# Fitting a nanobody to a helical surface of an SIS domain protein

An arginine, with a long hydrocarbon stem and a positive tip, stood beside a patch of leucines and valines on the target, an SIS domain-containing protein from an unclassified Ensifer. All structures and effects on binding described here came from computer prediction, not from experiment.

Target sequence, possibly a single domain: MREARHDLDLETLRRVVELLARARRIDVYGYGGSGFLAGETQHRLASLGVASVAYSDPTLQMVSAPRLTAEDVFFVLSFSGRTSYLISNMEIAKKAGARIVSISPGGSVVASLADENINLNAYRASTHPLIVPTGRAPMYVMLDVLFALLARKCEEGA

Starting nanobody: QVQLQESGGGLVAAGGSLRLSCAASGNVSSIISMGWYRQAPGKERELVASIDIFLGNEYADSVKGRFTISRDNAKNTVYLAMASLKPEDTAVYYCAAEFLTFPGFFVFGYEYETYWGQGTQVTVSS

A model of the two together, with the target as the first chain:
């Protein structure tokens, strides 16, 4: 095992997988670089048969977030955990009753507003920033882990 | 690395009971499932029961209602309570643990790995 953090929070991942597998729909929210990842995430959800839309445009996020219900998941991707557009739309979705799942730095504003947060800091054990891209690699790794686990859940439950 | 230590096997009369234990030690934080497989002479190894964090408990049809799997998270130990044992249950029982690991510094992603115990013999006499 390389020096990446091995301390996956498996209980949080279990709860997230359960929420995602049971959701009526999962809408994915990101901005800037996270917006591209929201689109990729939506494609992976679609390949598992999960209803989903990706929103990377702040205006469309404002329109979509209040329409979510307690049966839906607001899935937010944030590298910084401080993106004001995402935070505003998280508060709207929370008021609408949606379940909120995030991938963001632990201790961030985004993490504090989520029902469940997958901690980006869990991967940041690399000691050589020139070899591991800073800031972005942890998100890709956490998404890969999440989708491996979600795929198992969806296939076994089919 | 993880080490799996099995115990609790032995000889028992048909209709009797046994309880197998499998204690995991070492780097146990990444274990996503633990369970029991068995292999009778001349047969392939088959799943008996498993506990998976994501999928819950699973049992082979041949043992449903007779065997119960449980886990003590504080001890990282999984148990197989076997009741109403039949001669057909005679086999070597292997503990297995499945891990989710990251392959390395220059590799992004994850791997599934399975570790096996040494096996414990269960013999059910008629």
């Amino acid at each position: 095992m390389r020096e990446a953090r091995h301390d996956l929070d498996l209980e949080t991942l279990r709860r997230v997988v359960e929420l995602l597998a049971r959701a009526r729909r999962i809408d994915v929210y990101g901005y800037g670089g996270s917006g591209f990842l929201a689109g990729e995430t939506q494609h992976r959800l679609a390949s598992l048969g999960v209803a989903s839309v990706a929103y990377s445009d702040p205006t469309l996020q404002m329109v979509s977030a209040p329409r979510l219900t307690a049966e839906d998941v607001f899935f937010v991707l944030s590298f910084s955990g401080r993106t004001s557009y995402l935070i505003s739309n998280m508060e709207i979705a929370k008021k609408a009753g949606a379940r909120i799942v995030s991938i963001s730095p632990g201790g961030s504003v985004v993490a504090s507003l989520a029902d469940e947060n997958i901690n980006l800091n869990a991967y940041r054990a690399s000691t050589h920033p020139l070899i591991v891209p800073t800031g972005r690699a942890p998100m890709y790794v956490m998404l890969d882990v999440l989708f491996a686990l979600l795929a198992r859940k969806c296939e076994e439950g089919a | 690395q993880v080490q799996l230590q099995e115990s609790g096997g032995g000889l028992v009369a048909a209709g009797g009971s046994l309880r197998l234990s499998c204690a995991a030690s070492g780097n146990v934080s990444s274990i996503i499932s633990m369970g029991w497989y068995r292999q009778a002479p001349g047969k392939e190894r088959e799943l008996v029961a498993s506990i998976d964090i994501f999928l819950g408990n699973e049992y082979a049809d041949s043992v449903k209602g007779r065997f119960t799997i449980s886990r003590d998270n504080a001890k990282n130990t999984v148990y197989l309570a076997m009741a109403s044992l039949k001669p057909e249950d005679t086999a070597v029982y292997y503990c297995a643990a499945e891990f989710l690991t990251f392959p390395g510094f220059f590799v992004f992603g994850y791997e599934y790995e399975t570790y096996w115990g040494q096996g414990t013999q269960v013999t059910v006499s008629s």

Residues were numbered sequentially along each chain, without an antibody numbering scheme. Every swap was in one of the binder's three recognition loops, CDR1 to CDR3. The starting design could not be placed reliably on the target.

## Step 1: N27->F/I32->P/F105->Y/F108->Q

Two CDR1 swaps and two CDR3 swaps, N27->F/I32->P/F105->Y/F108->Q, scored below the start and were dropped. Neither design had a dependable placement, so contacts could not explain the difference.

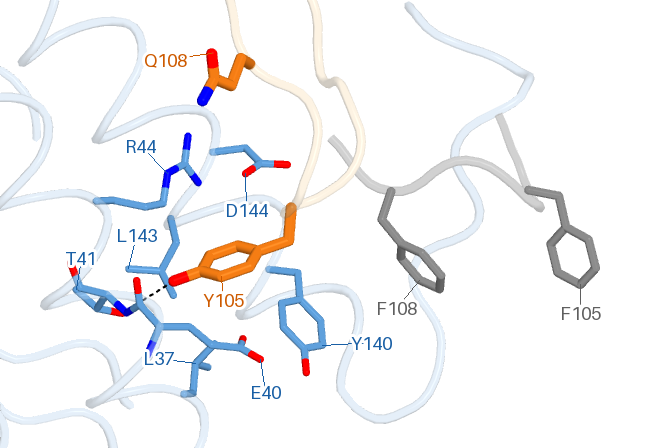
F105->Y/F108->Q near target E40, R44 and Y140, with the old binder overlaid on the new pose, old side chains in gray, new ones in orange and target residues in blue. Here and below, any dashes link polar atoms that lie close in one sampled model; only those that persist from model to model count as bonds in the text.

## Step 2: F102->V

The CDR3 swap F102->V outperformed the start in silico and became the best design so far. The binder now took a defined position, with V102 against target L8, Y123 and V141. This hydrophobic cluster probably accommodated a compact, branched side chain more easily than a phenyl ring.

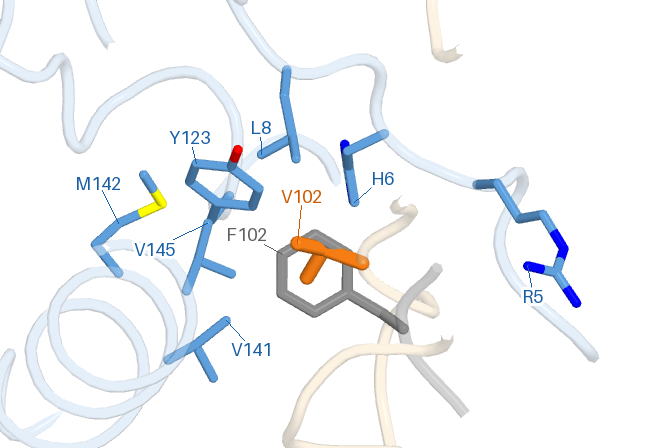
F102->V among target L8, Y123 and V141.

## Step 3: Y110->G

Y110->G, also in CDR3, was predicted to be severely damaging and was discarded. The tyrosine had lain along target D144, V145 and A148, and with glycine the binder's placement became uncertain. Glycine left nothing to cover that helix and may also have loosened the loop.

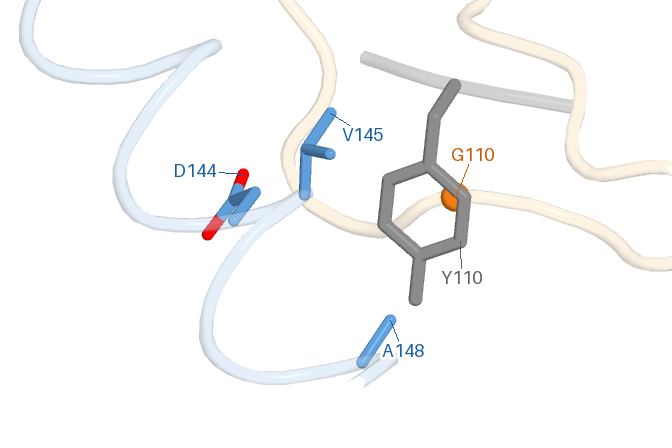
Y110->G beside target D144, V145 and A148.

## Step 4: S29->G/S30->N/P103->A

S29->G/S30->N/P103->A scored about level with the best design so far and was not kept. In CDR1, position 29 grazed target L10 before and after, while N30 exchanged serine's faint contact with L10 for hydrogen bonds to the backbone of target H6 and L8. In CDR3, A103 met target E3, where proline had lacked a steady partner. The added contacts brought no net gain.

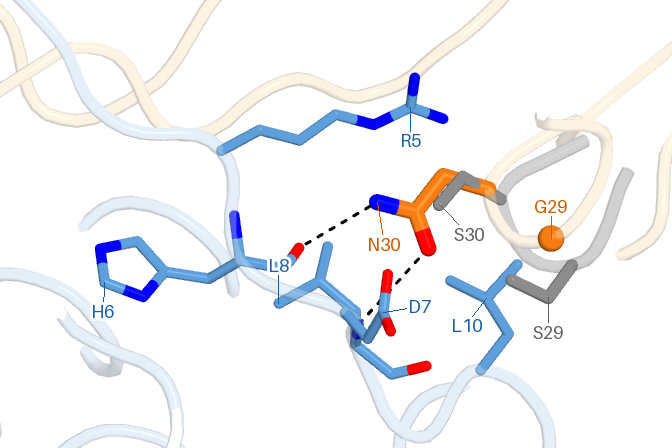
S29->G/S30->N near target H6, D7, L8 and L10.

## Step 5: I32->Y/E58->K/Y112->K

The modelled interface improved with I32->Y/E58->K/Y112->K, one swap in each loop, and all three were carried forward. I32 had rested on target L10, whereas Y32 only brushed L10 and R152. Position 58 had no lasting contact in either form, and K112 gave up tyrosine's light contacts with target A148, L149 and R152. Binder E113 also lost its salt bridge to target R5. These contacts did not explain the gain.

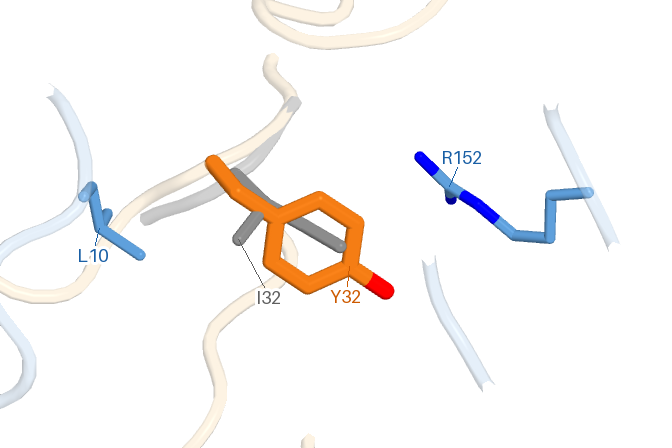
I32->Y near target L10 and R152.

## Step 6: S30->N/P103->A/Y110->W/E111->G

S30->N/P103->A/Y110->W/E111->G was superior by the score and became the best design so far. The binder shifted: W110 lay against target L149 and R152, while binder F105 gained target D144 and V145, which Y110 had covered. Binder L100 also reached target L10. N30 made only glancing contacts, and A103 and G111 made no steady ones. The larger ring may have encouraged two aromatics to share the helix, but no swap was tested alone.

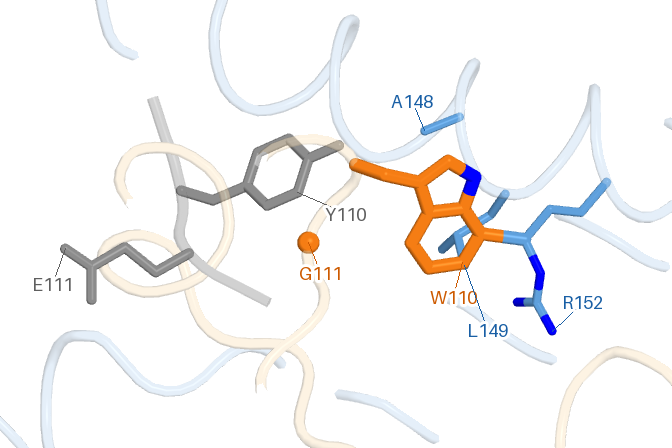
Y110->W/E111->G near target A148, L149 and R152, with the old binder overlaid on the new pose.

## Step 7: F105->V/F106->L/W110->F

The CDR3 swaps F105->V/F106->L/W110->F were predicted to be tolerated, with no clear gain, and were not adopted. In a shifted pose, F110 took over target D144, V145 and A148 from position 105, whose valine only skimmed the target's N terminus and I131. Position 106 moved from target V141 to I131. CDR1 gained hydrogen bonds, but binder L100 and V102 lost target L10 and Y123, respectively. Apparently either loop position could supply the ring covering the helix.

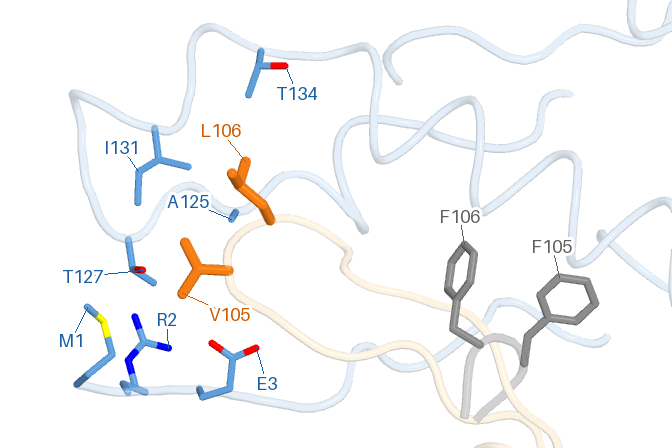
F105->V/F106->L near target M1, R2, E3 and I131, with the old binder overlaid on the new pose.

## Step 8: D52->W

With D52->W in CDR2, the modelled interface deteriorated sharply, so aspartate stayed. D52 had formed a salt bridge with target R152, the arginine beside the hydrophobic patch, and the variant had no reliable placement. Tryptophan both removed the complementary charge and added bulk, and either could have been responsible.

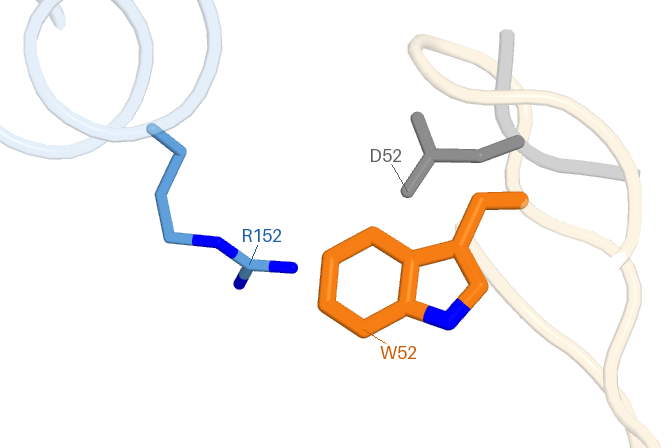
D52->W beside target R152.

## Step 9: S29->F/F54->W/T101->I/V102->A

S29->F/F54->W/T101->I/V102->A scored far below the best design so far and was rejected, with no convincing complex predicted. In CDR2, F54 had nestled among target L13, R14, V17 and L149, its backbone hydrogen-bonded to target K153. V102 had occupied its hydrophobic cluster, while S29 and T101 had made little or no contact. Tryptophan may have been too large for one site and alanine too small for the other.

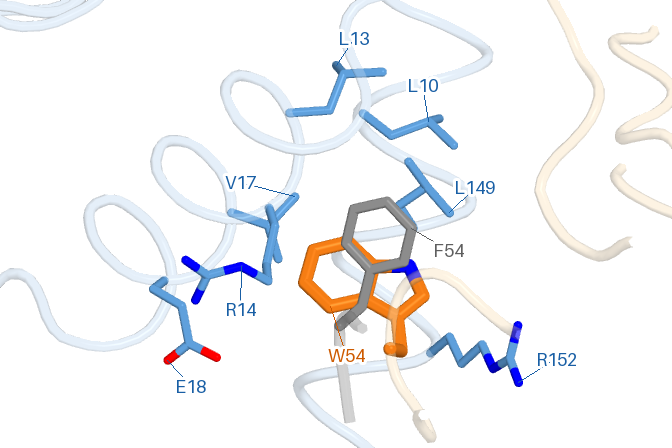
F54->W among target L13, R14, V17 and L149.

## Step 10: S29->G

On its own, S29->G left the score essentially unchanged, and serine was retained. S29 had no steady partner and glycine merely brushed target L10, consistent with a peripheral position.

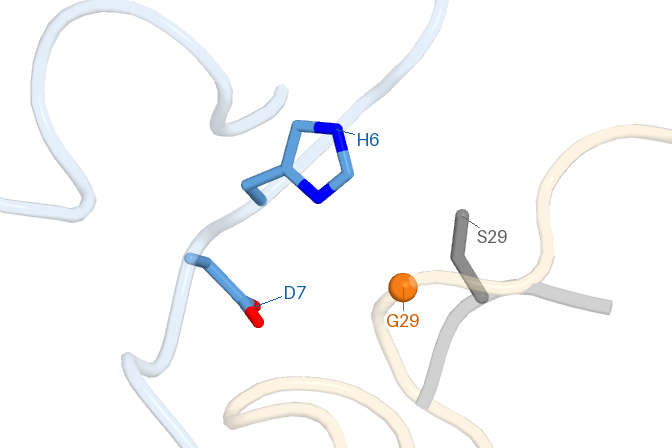
S29->G near target H6 and D7.

## Step 11: Y32->W/I53->N/F105->I

Y32->W/I53->N/F105->I underperformed badly in silico and was set aside. I53 had leaned on target L10, F105 had covered target D144, V145 and A148, and Y32 had made only light contacts. The variant could not be positioned with confidence. A polar amide facing leucine and the loss of a flat ring were both plausible causes.

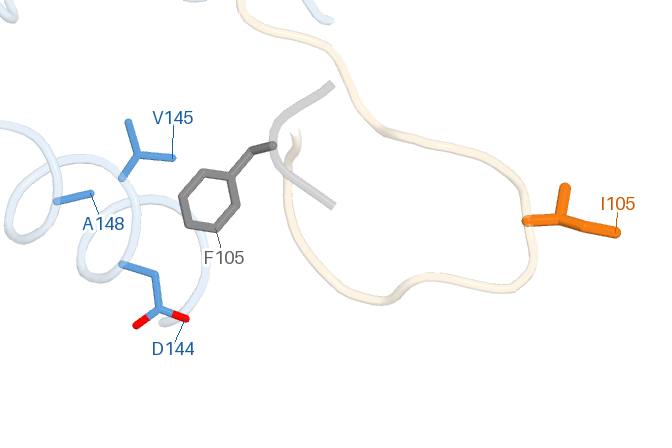
F105->I beside target D144, V145 and A148, with the variant overlaid on the earlier pose.

## Step 12: N30->F/Y32->V/L55->S

N30->F/Y32->V/L55->S was far inferior by the score and was dropped. The two CDR1 residues had touched the target lightly, but L55 in CDR2 had lain against target R152, K153 and E156. Such charged residues have hydrocarbon stems that leucine can cover and serine cannot. That loss may have contributed, although the variant gave no trustworthy pose to inspect.

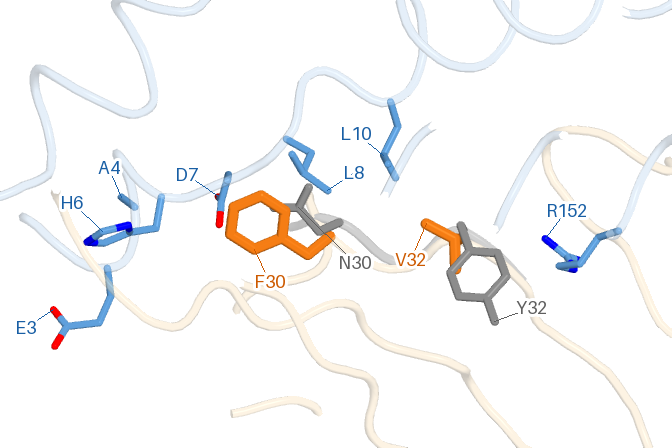
N30->F/Y32->V near target D7, L8, L10 and R152, with the variant overlaid on the earlier pose.

## Step 13: T101->D

T101->D in CDR3 was predicted to be advantageous and was carried forward. Threonine had grazed target D7 and L8, whereas aspartate had no steady contact. Elsewhere, binder N30, Y32 and F106 settled against target L8, R152 and A137, respectively, while binder L100, V102 and W110 lost their packing with target L10, V141 and R152. The benefit was therefore probably indirect, perhaps through a small adjustment of the loop.

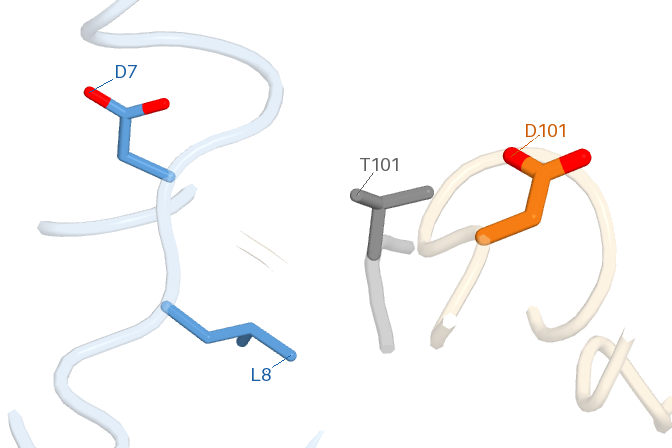
T101->D near target D7 and L8.

## Step 14: L55->D/A103->E/W110->F

The modelled interface deteriorated greatly with L55->D/A103->E/W110->F, and none was kept. D55 lost leucine's contacts with target R152, K153 and E156. Position 103 brushed target R5 instead of H128, and F110 spread from target A148 to include L149 and R152. As the pose shifted, binder F54 lost target L13, and binder D52 left its salt bridge and approached the like charge of target E156. A second acid in CDR2 may have been poorly suited to a surface bearing that glutamate.

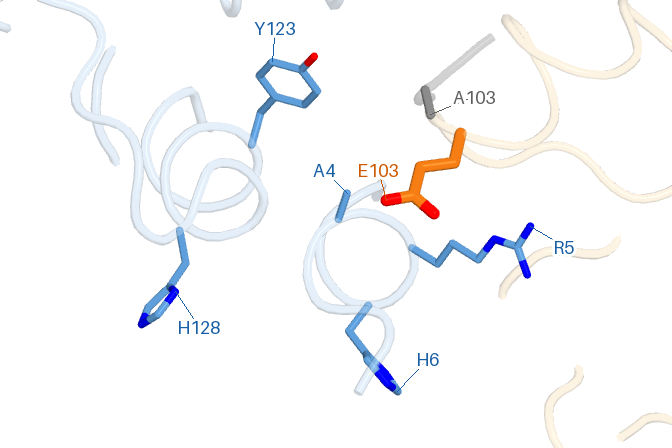
A103->E near target R5, H6 and H128.

## Step 15: S29->G/F54->N/F105->G/F106->R

S29->G/F54->N/F105->G/F106->R was predicted to be highly damaging and was discarded. It removed the hydrogen bond from S29 to target D7, the helix-facing rings of F54 and F105, and the ring of F106, which had covered target L130, I131, A137 and V141. No reliable complex remained, most likely because so much hydrophobic contact disappeared at once.

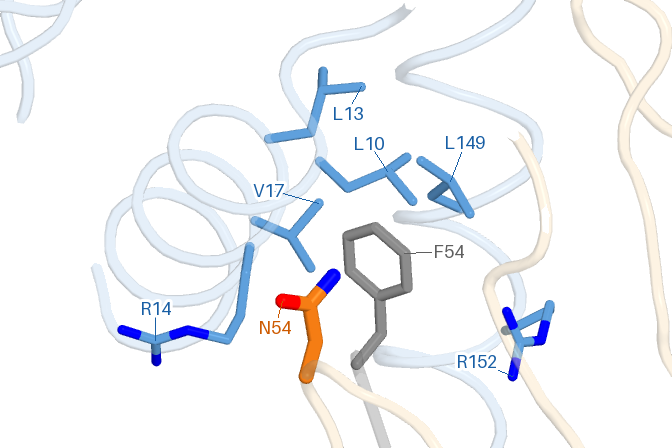
F54->N among target L13, R14, V17 and L149, with the variant overlaid on the earlier pose.

## Step 16: S29->G

S29->G, now in a design carrying D101, scored about the same as the best design so far and was not adopted. This time it removed a hydrogen bond to target D7, leaving faint contacts with D7 and L10. That bond seemed to be worth little, as is common where water can substitute.

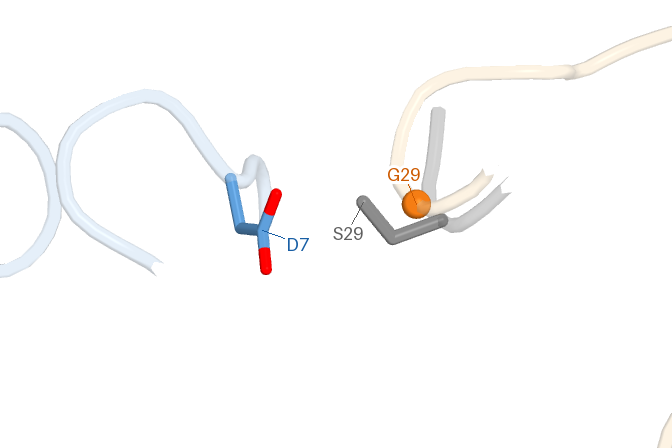
S29->G beside target D7.

## Step 17: Y32->E/A103->I/F106->Y

Y32->E/A103->I/F106->Y underperformed by a wide margin in silico and was rejected. E32 replaced tyrosine's packing with a salt bridge to target R152, I103 lay against target H128, L130 and I131, and binder E113 and Y115 gained polar contacts with target R5. Y106 kept target V141 and hydrogen-bonded to D144, but left L130, I131 and A137, while binder F105 lost target V145. The new polar contacts may not have repaid the lost packing and the cost of shedding water.

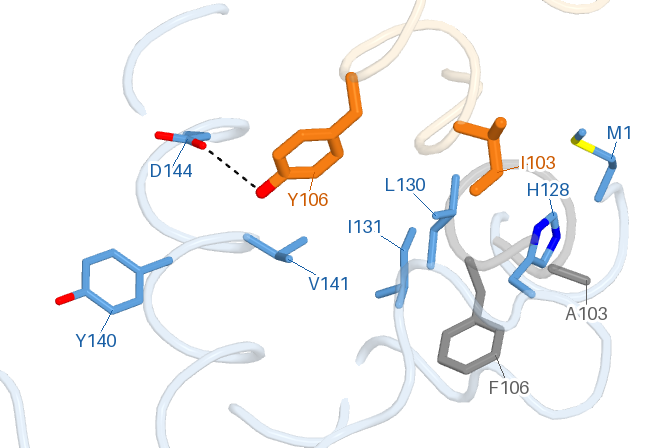
A103->I/F106->Y near target H128, I131, V141 and D144, with the old binder overlaid on the new pose.

## The resulting design and the target's preferences

The overall best design came from step 13 and carried S30->N/I32->Y/E58->K/T101->D/F102->V/P103->A/Y110->W/E111->G/Y112->K. It scored far above the start, although its predicted interface was only moderately confident.

Final sequence: QVQLQESGGGLVAAGGSLRLSCAASGNVSNIYSMGWYRQAPGKERELVASIDIFLGNKYADSVKGRFTISRDNAKNTVYLAMASLKPEDTAVYYCAAEFLDVAGFFVFGWGKETYWGQGTQVTVSS

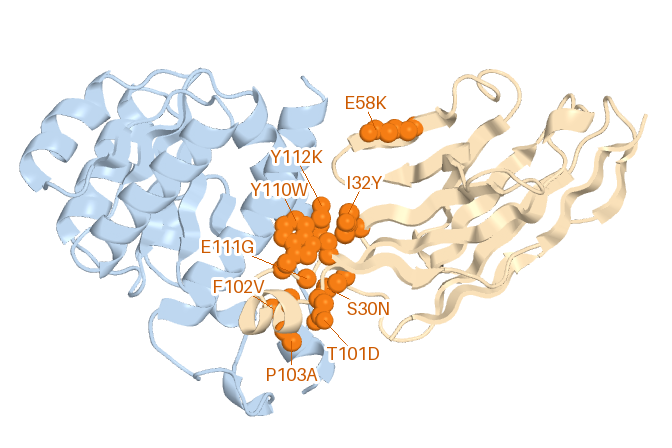
The whole final complex, with the target in pale blue, the binder in pale orange and side chains that differ from the start as orange spheres.

The predictions favored a largely hydrophobic interface with a well-placed charge. In CDR2, this meant an acid at 52 facing target R152, phenylalanine at 54 between target L13, V17 and L149, and aliphatic side chains at 53 and 55. In CDR3, it meant a compact valine at 102 against target L8 and Y123, a nonpolar residue at 106 near target I131, and aromatic cover for target D144, V145 and A148 from position 105 or 110. Single swaps supported the choices at binder positions 52, 102 and 110, as well as aspartate at 101; the rest were inferred from combined swaps.

In CDR1, N30 and Y32 added contacts, while position 29 accepted serine or glycine equally. The predictions disfavored phenylalanine at binder position 102, glycine at 110, tryptophan at 52, and combinations that made 53, 54, 55 or 106 more polar, even when new hydrogen bonds and salt bridges appeared in exchange.